The target is the bacterial divalent-cation tolerance protein CutA.

Target sequence: MKREKFIQITTASGSRKTLEKIAEVLVEKRLAACVQITGKANSVYRWEGDIERAKEYLCFIKTRKSLFGRVEKVIKKLHNYEVPEIIAFDMYACGKDYENWLEKELKR

Starting minibinder: GPLDDARYRAHRDEDGNVQLLVLFGDEDDPDFAYFTIPEDGPDNPDAWTAVVEDDPPEVQRLAREIAREALAEYLAR

Computed backbone of the complex, before any changes:
């Protein structure tokens, strides 16, 4: 059952240039209507038994739910992390004009 | 030529490198490669950095042929 048509995908990296390449490819292929890169965030996480701290840029990708697999493939090809964050959030509600724009700019 | 069935985007970054995206193959879901070409390296493809290493060797060769032609066109502008 198809509940939500559009999603936001989140990823992050210490490398802004990596996220910019991801954004360019996604928009060029019409796999994303918009990609926002913002930062910096302070990340705290456990890695190989130690608590690590890093500054990262956050990347928000506006896309269609049906395109998740293709977006994931681009991220995995370009991302500099072995296990990149790739999390999708449903767009519960979307302004009408904005929704029309998403429909227009994304692959069907 | 290689560009007949492909397209590219290019720009020069703040370090003077050319950032070159090439897309080729299937129109619906094209393959892509991303190259960083140093300012003094357009004539030396060995100096290019590419995000294509996990692709099959034939895809890598095609991507580099397309990139060579795309770079020549971009620099001629």
């Amino acid at each position: 059952m198809k509940r939500e048509k559009f999603i936001q995908i989140t990823t992050a990296s210490g490398s802004r240039k990596t996220l910019e390449k991801i954004a360019e490819v996604l928009v060029e292929k019409r796999l994303a209507a918009c990609v926002q890169i913002t930062g910096k965030a302070n990340s705290v996480y456990r890695w190989e038994g130690d608590i690590e701290r890093a500054k990262e840029y956050l990347c928000f990708i506006k896309t269609r739910k049906s395109l998740f697999g293709r977006v994931e493939k681009v991220i995995k090809k370009l991302h500099n992390y072995e296990v990149p964050e790739i999390i999708a959030f449903d767009m519960y509600a979307c302004g009408k004009d904005y929704e029309n724009w998403l429909e227009k700019e994304l692959k069907r | 030529g290689p560009l007949d069935d492909a397209r590219y985007r290019a720009h020069r970054d703040e370090d003077g490198n050319v950032q070159l995206l090439v897309l080729f193959g299937d129109e619906d879901d094209p393959d892509f490669a991303y190259f960083t070409i140093p300012e003094d390296g357009p004539d030396n493809p060995d100096a290019w950095t590419a995000v294509v290493e996990d692709d099959p060797p034939e895809v890598q060769r095609l991507a580099r042929e397309i990139a060579r032609e795309a770079l020549a066109e971009y620099l001629a502008r």

Nothing here was measured in an experiment; all structures and effects on binding are computed predictions.

## Round 1

The binder's Arg9 forms a salt bridge with target Glu28, and its Leu23 packs against target Glu28 and Lys29. What would you expect from Arg9→Tyr with Leu23→Tyr?

Prediction: Expect weaker binding, likely. Tyr9 hydrogen-bonds to Glu28, Tyr23 touches only Lys29, and binder Arg7 also loses its salt bridge to Glu28. Leaving that acid without either positive partner may explain the drop.

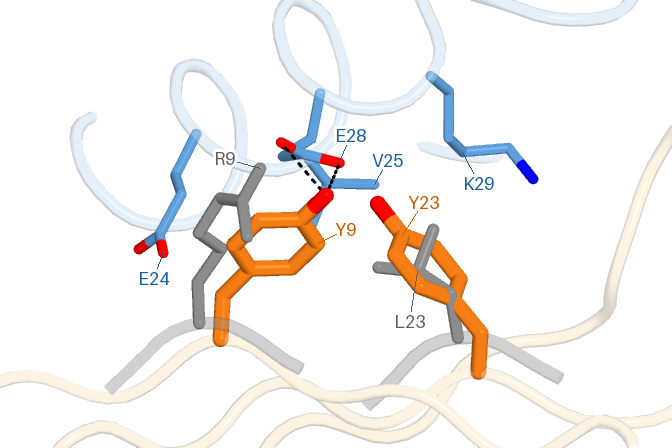
Arg9→Tyr and Leu23→Tyr near target Glu28 and Lys29, with old side chains gray, new ones orange and target residues blue. These views use one predicted model apiece and draw its polar contacts as dashes; the text counts only contacts that most of the models share.

## Round 2

Binder Leu21 lies against target Glu24, Val25 and Glu28, beside Leu23 on the same strand. True or false: Leu21→Trp with Leu23→His weakens predicted binding.

Prediction: True, it becomes far weaker. No reliable bound arrangement emerges. The rings may fit poorly where the leucines meet the target's helix, but their effects cannot be separated.

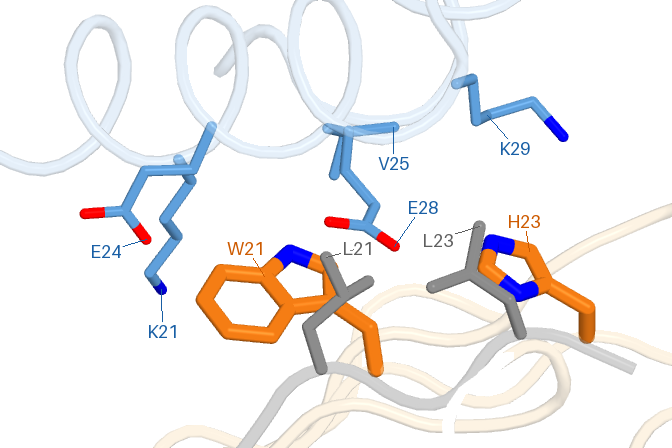
Leu21→Trp and Leu23→His near target Glu24, Val25, Glu28 and Lys29.

## Round 3

Binder Asp13 grazes target Lys17, while Asp55 pairs with target Lys77. True or false: Asp13→Glu with Asp55→Ala would boost predicted affinity.

Prediction: False; affinity goes down. Glu13 reaches Lys17 for a salt bridge but approaches the like charge of target Glu20. Ala55 loses Lys77, which binder Asp54 picks up. Repulsion or the altered pairing could be responsible.

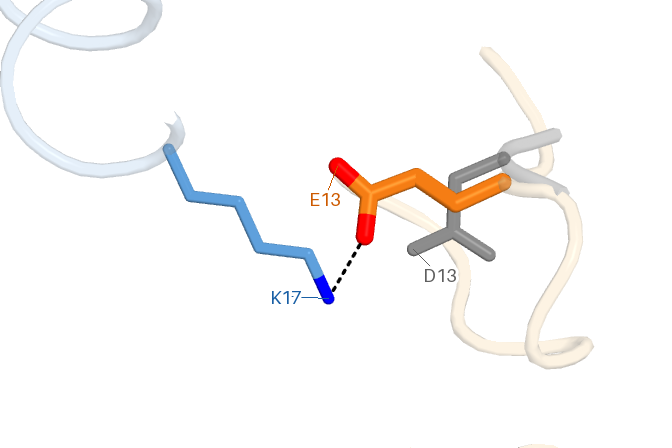
Asp13→Glu near target Lys17.

## Round 4

Binder Phe32 packs on target Val25, Val74, Lys77 and Leu78, while Pro45 has no lasting target contact. Statement: Phe32→Trp with Pro45→Glu would impair modelled recognition. True?

Prediction: Not true; recognition would improve. Trp32 keeps Val25, Lys77 and Leu78 and adds Lys29, though the Val74 contact and a backbone hydrogen bond to Lys77 go. Glu45 makes no steady contact. The larger ring plausibly covers this greasy patch better, although it is not tested alone. Both edits carry forward into the best design so far.

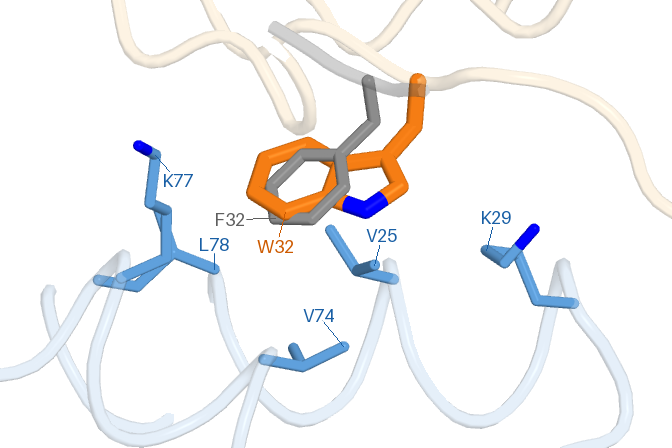
Phe32→Trp among target Val25, Lys29, Val74, Lys77 and Leu78.

## Round 5

Binder Asp13 now forms a salt bridge with target Lys17, and Asp29 does so with target Lys29 and Arg70. How does Asp13→Glu with Asp29→Ser compare with the best design so far?

Prediction: It probably underperforms by a wide margin. The binder has no dependable placement. Serine is short and uncharged, so losing an acid between two positive groups is a plausible cause, though Glu13 may contribute.

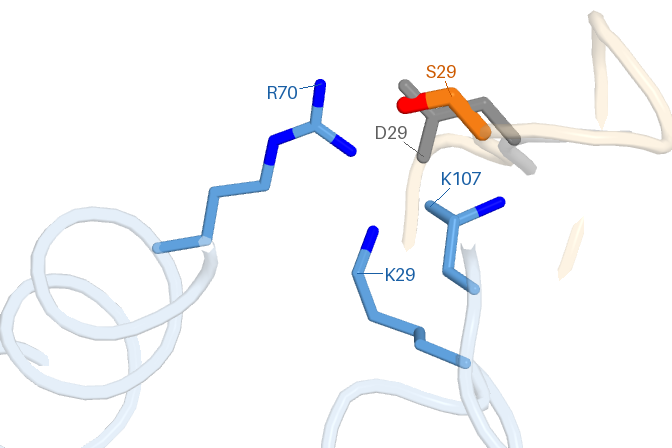
Asp29→Ser near target Lys29, Arg70 and Lys107.

## Round 6

Binder Arg9 packs and pairs with target Glu28, while Glu53 only brushes target Lys29, Lys73 and Lys77. What would you expect from Arg9→Ala with Glu53→Thr?

Prediction: Expect weaker binding, likely. Ala9 scarcely reaches target Glu24 and Glu28, and Thr53 only skims Lys77. Losing arginine's reach and charge seems the likelier cause.

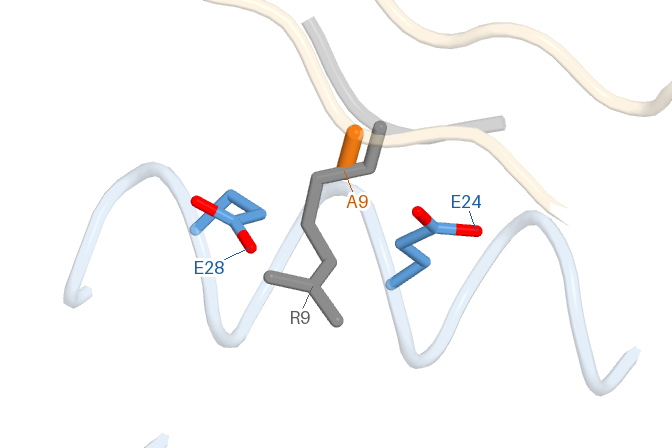
Arg9→Ala near target Glu24 and Glu28.

## Round 7

Binder Asp13 pairs with target Lys17, and Asp29 with target Lys29 and Arg70. True or false: Asp13→Glu with Asp29→Asn weakens predicted binding.

Prediction: True, it becomes much weaker. Asn29 hydrogen-bonds to both partners but has no charge. Glu13 loses Lys17 and sits near target Glu20. Both edits give up charge attraction, which hydrogen bonds apparently cannot replace.

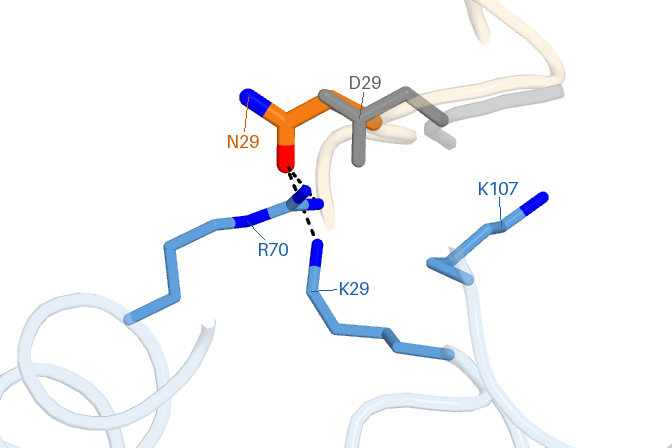
Asp29→Asn near target Lys29, Arg70 and Lys107.

## Round 8

Binder Glu14 lightly touches target Arg16 and Lys17, and Asp55 forms a salt bridge with target Lys77. True or false: Glu14→Ile with Asp55→Phe would boost predicted affinity.

Prediction: False; affinity goes down. Neither hydrophobic side chain finds a steady contact, and binder Asp54 switches from target Lys73 to Lys77. The edits seem to surrender charge attraction without gaining any packing.

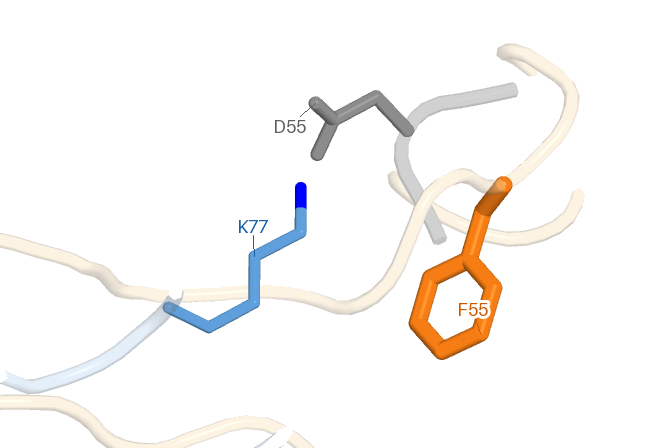
Asp55→Phe near target Lys77.

## Round 9

Binder Glu14 grazes target Arg16 and Lys17, while Asp28 has a backbone hydrogen bond with target Lys107. Statement: Glu14→Ile with Asp28→Lys would impair modelled recognition. True?

Prediction: Not true; recognition stays about steady. Ile14 has no regular partner, Lys28 keeps the hydrogen bond, and binder Asp29 gains a salt bridge to Lys107. A backbone contact may explain why reversing the charge is tolerated. The edits are not kept.

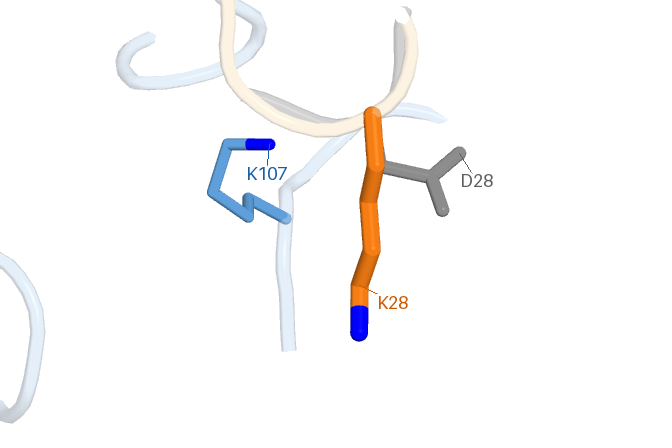
Asp28→Lys near target Lys107.

## Round 10

Binder Leu23 rests on target Glu28, and Gly41 has no stable target contact. How does Leu23→Ile with Gly41→Ala compare with the best design so far?

Prediction: It probably matches it. Ile23 packs on target Glu28 and Lys29, while Ala41 adds no contact. A hydrophobic side chain of the same size seems to serve similarly. Neither edit is adopted.

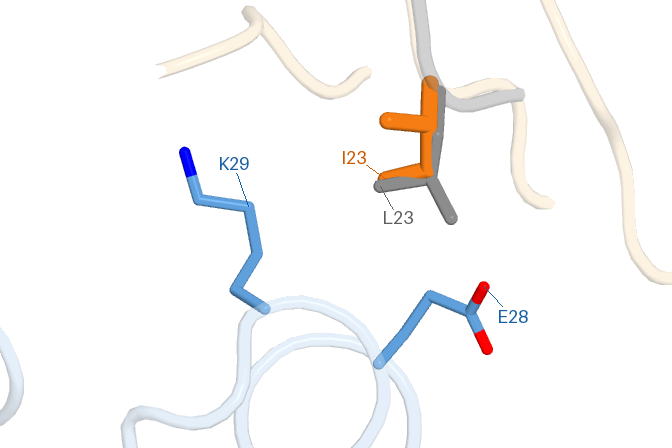
Leu23→Ile near target Glu28 and Lys29.

## Round 11

Binder Glu14 skims target Arg16 and Lys17, and Asp29 bridges target Lys29 and Arg70. What would you expect from Glu14→Ile with Asp29→Tyr?

Prediction: Expect much weaker binding, likely. Ile14 finds no partner, and Tyr29 packs on Arg70 but forms neither salt bridge. Since Ile14 was tolerated in round 9, the missing charge at binder position 29 is the main suspect.

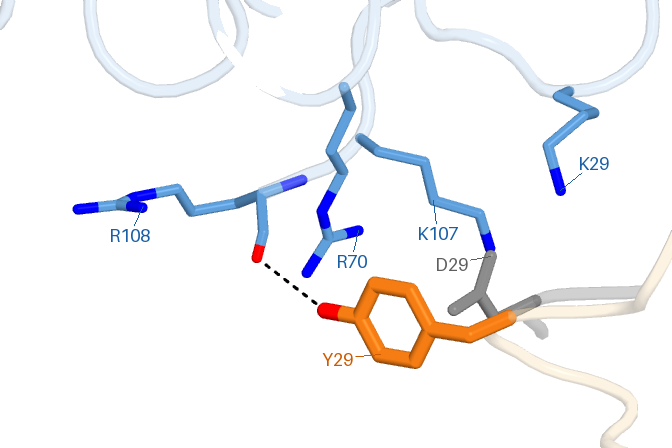
Asp29→Tyr near target Lys29, Arg70, Lys107 and Arg108.

## Round 12

Binder Asp13 pairs with target Lys17. Binder Tyr34 packs on target Lys21 and Glu24 and hydrogen-bonds to the latter. True or false: Asp13→Trp with Tyr34→His weakens predicted binding.

Prediction: True, it becomes weaker. Trp13 lies against target Arg16, Lys17 and Glu20, while the shorter His34 retains only Lys21. The added packing apparently cannot repay the lost salt bridge and hydrogen bond.

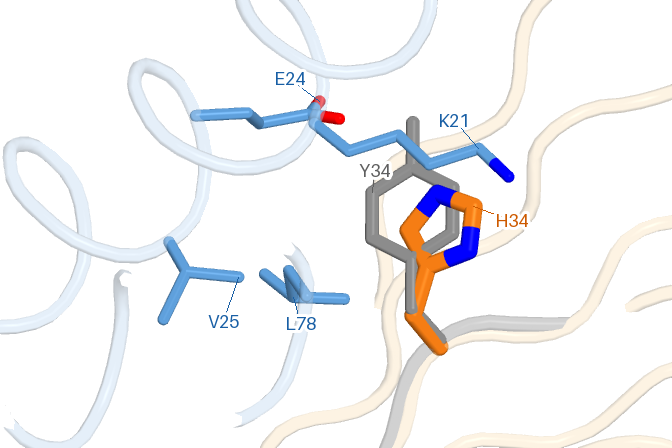
Tyr34→His near target Lys21, Glu24, Val25 and Leu78.

## Round 13

Binder Glu14 only brushes target Arg16 and Lys17, as Val52 does target Lys77. True or false: Glu14→Tyr with Val52→Tyr would boost predicted affinity.

Prediction: False; affinity stays about level. Tyr14 makes no lasting contact and Tyr52 still only grazes Lys77. Both seem too peripheral for a ring to help, and neither is kept.

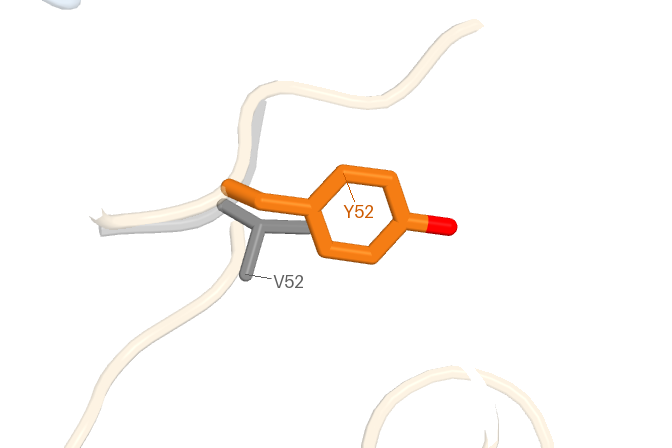
Val52→Tyr, with no target residue close enough to be drawn.

## Round 14

Gly41 and Pro56 sit in binder loops, without steady target contacts. Statement: Gly41→Ala with Pro56→Ala would impair modelled recognition. True?

Prediction: Not true; recognition would improve. Neither alanine engages the target. Elsewhere, binder Leu23 regains target Lys29, and binder Asp54 loses target Lys73. These contacts do not explain the gain, which might come from altered loop shape. Both edits join the best design so far.

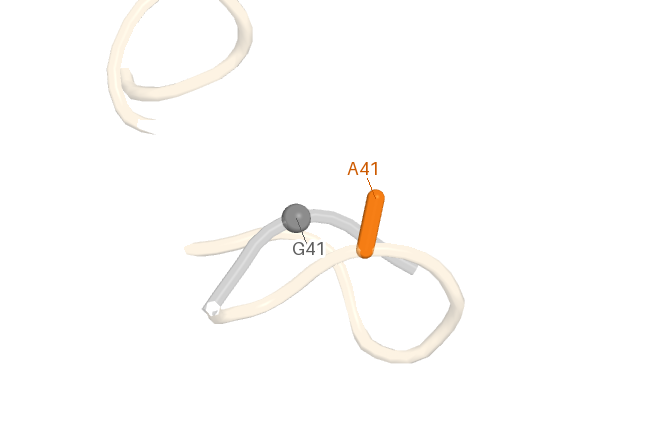
Gly41→Ala, with no target residue near enough to be shown.

## Round 15

Binder Asp29 pairs with target Lys29 and Arg70, while Glu53 just grazes target Lys77. How does Asp29→Asn with Glu53→Gln compare with the best design so far?

Prediction: It probably underperforms. Asn29 again trades salt bridges for hydrogen bonds, and Gln53 stays marginal. With Asp13 intact this time, the drop further suggests that charge matters at binder position 29.

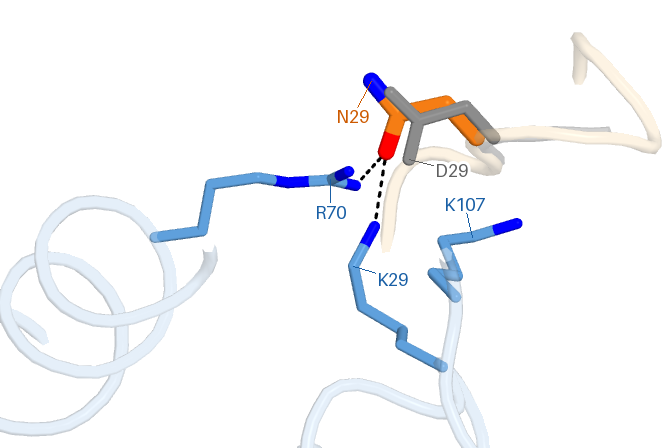
Asp29→Asn beside target Lys29, Arg70 and Lys107.

## Round 16

Binder Arg9 forms a salt bridge with target Glu28, and Val51 packs on target Lys77 and Leu78. What would you expect from Arg9→Lys with Val51→Trp?

Prediction: Expect roughly unchanged binding. Lys9 packs on Glu28 without the salt bridge. Trp51 keeps both partners and adds target Lys21, which loses its hydrogen bond to binder Thr36. Gains and losses may cancel, and the edits are not kept.

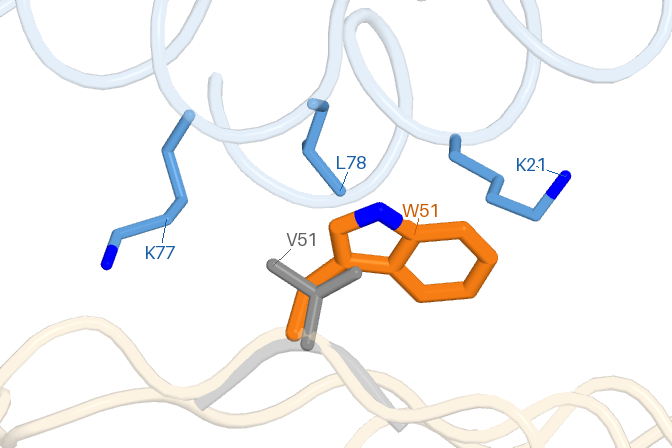
Val51→Trp near target Lys21, Lys77 and Leu78.

## Round 17

Binder Leu23 touches target Lys29, and Trp32 now packs on target Val25, Lys29, Val74, Lys77 and Leu78. True or false: Leu23→Ile with Trp32→Phe weakens predicted binding.

Prediction: True, it becomes far weaker. Ile23 shifts to target Glu28, Phe32 loses Val74, and binder Asp29 loses its salt bridge to Lys29. Ile23 was tolerated in round 10, so the smaller ring is the likelier cause.

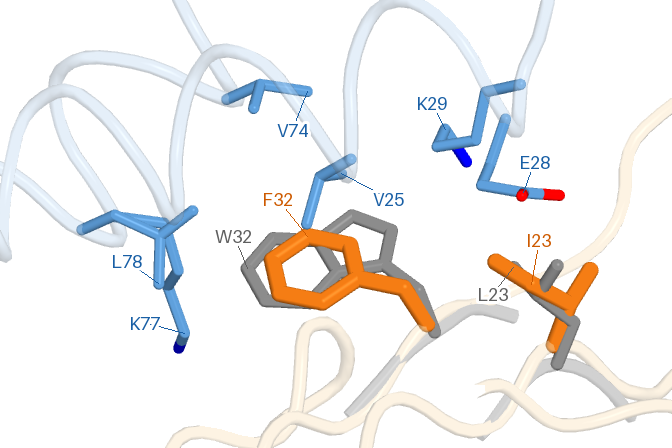
Trp32→Phe and Leu23→Ile near target Val25, Glu28, Lys29, Val74, Lys77 and Leu78.

## Round 18

Binder Trp32 covers the patch around target Val25, Val74 and Leu78, while Tyr34 packs on target Lys21 and hydrogen-bonds to Glu24. True or false: Trp32→Phe with Tyr34→Phe would boost predicted affinity.

Prediction: False; affinity falls sharply. Phe32 loses target Lys29 and Val74. Phe34 adds packing on Val25 but has no hydroxyl for Glu24. Both may contribute, though two large drops with Phe32 point toward tryptophan's value.

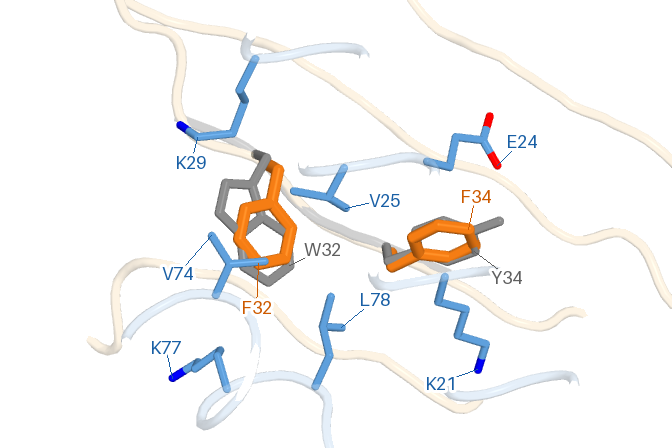
Trp32→Phe and Tyr34→Phe near target Lys21, Glu24, Val25, Lys29, Val74, Lys77 and Leu78.

## What does this target want?

The best design overall comes from round 14 and carries Phe32→Trp, Gly41→Ala, Pro45→Glu and Pro56→Ala. It is predicted to bind far better than the starting design, with a confidently modelled interface.

Final sequence: GPLDDARYRAHRDEDGNVQLLVLFGDEDDPDWAYFTIPEDAPDNEDAWTAVVEDDAPEVQRLAREIAREALAEYLAR

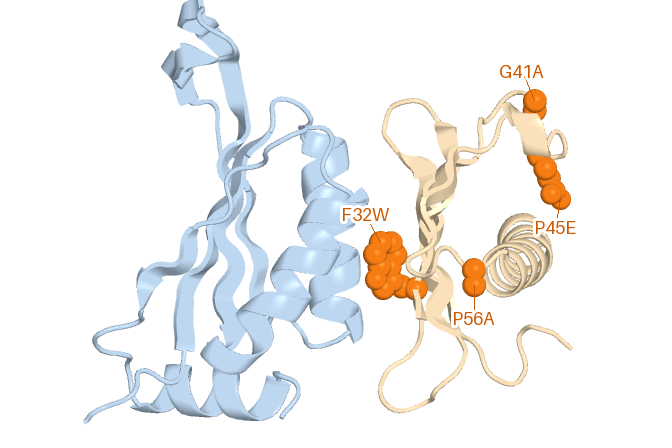
The final complex, with the target pale blue, the binder pale orange and side chains that differ from the start as orange spheres.

The predictions favor a hydrophobic center on the binder's strands. Trp32 covers target Val25, Val74 and Leu78 and the neighboring lysines, flanked by Leu21, Val51 and leucine or isoleucine at position 23. Tyr34 combines packing with a hydroxyl for target Glu24.

Around that center they favor complementary charges: above all binder Asp29 for target Lys29 and Arg70, then Arg7 and Arg9 for target Glu28, Asp13 and Asp15 for target Lys17, and Asp55 for target Lys77. Binder positions 14, 28 and 52 appear more forgiving.

Because every edit came paired, single-position lessons remain inferences. The predictions argue against neutralizing binder Asp29, shrinking Trp32, placing rings at both 21 and 23, lengthening Asp13 toward target Glu20, or trading salt bridges for hydrophobic side chains with nothing to pack against.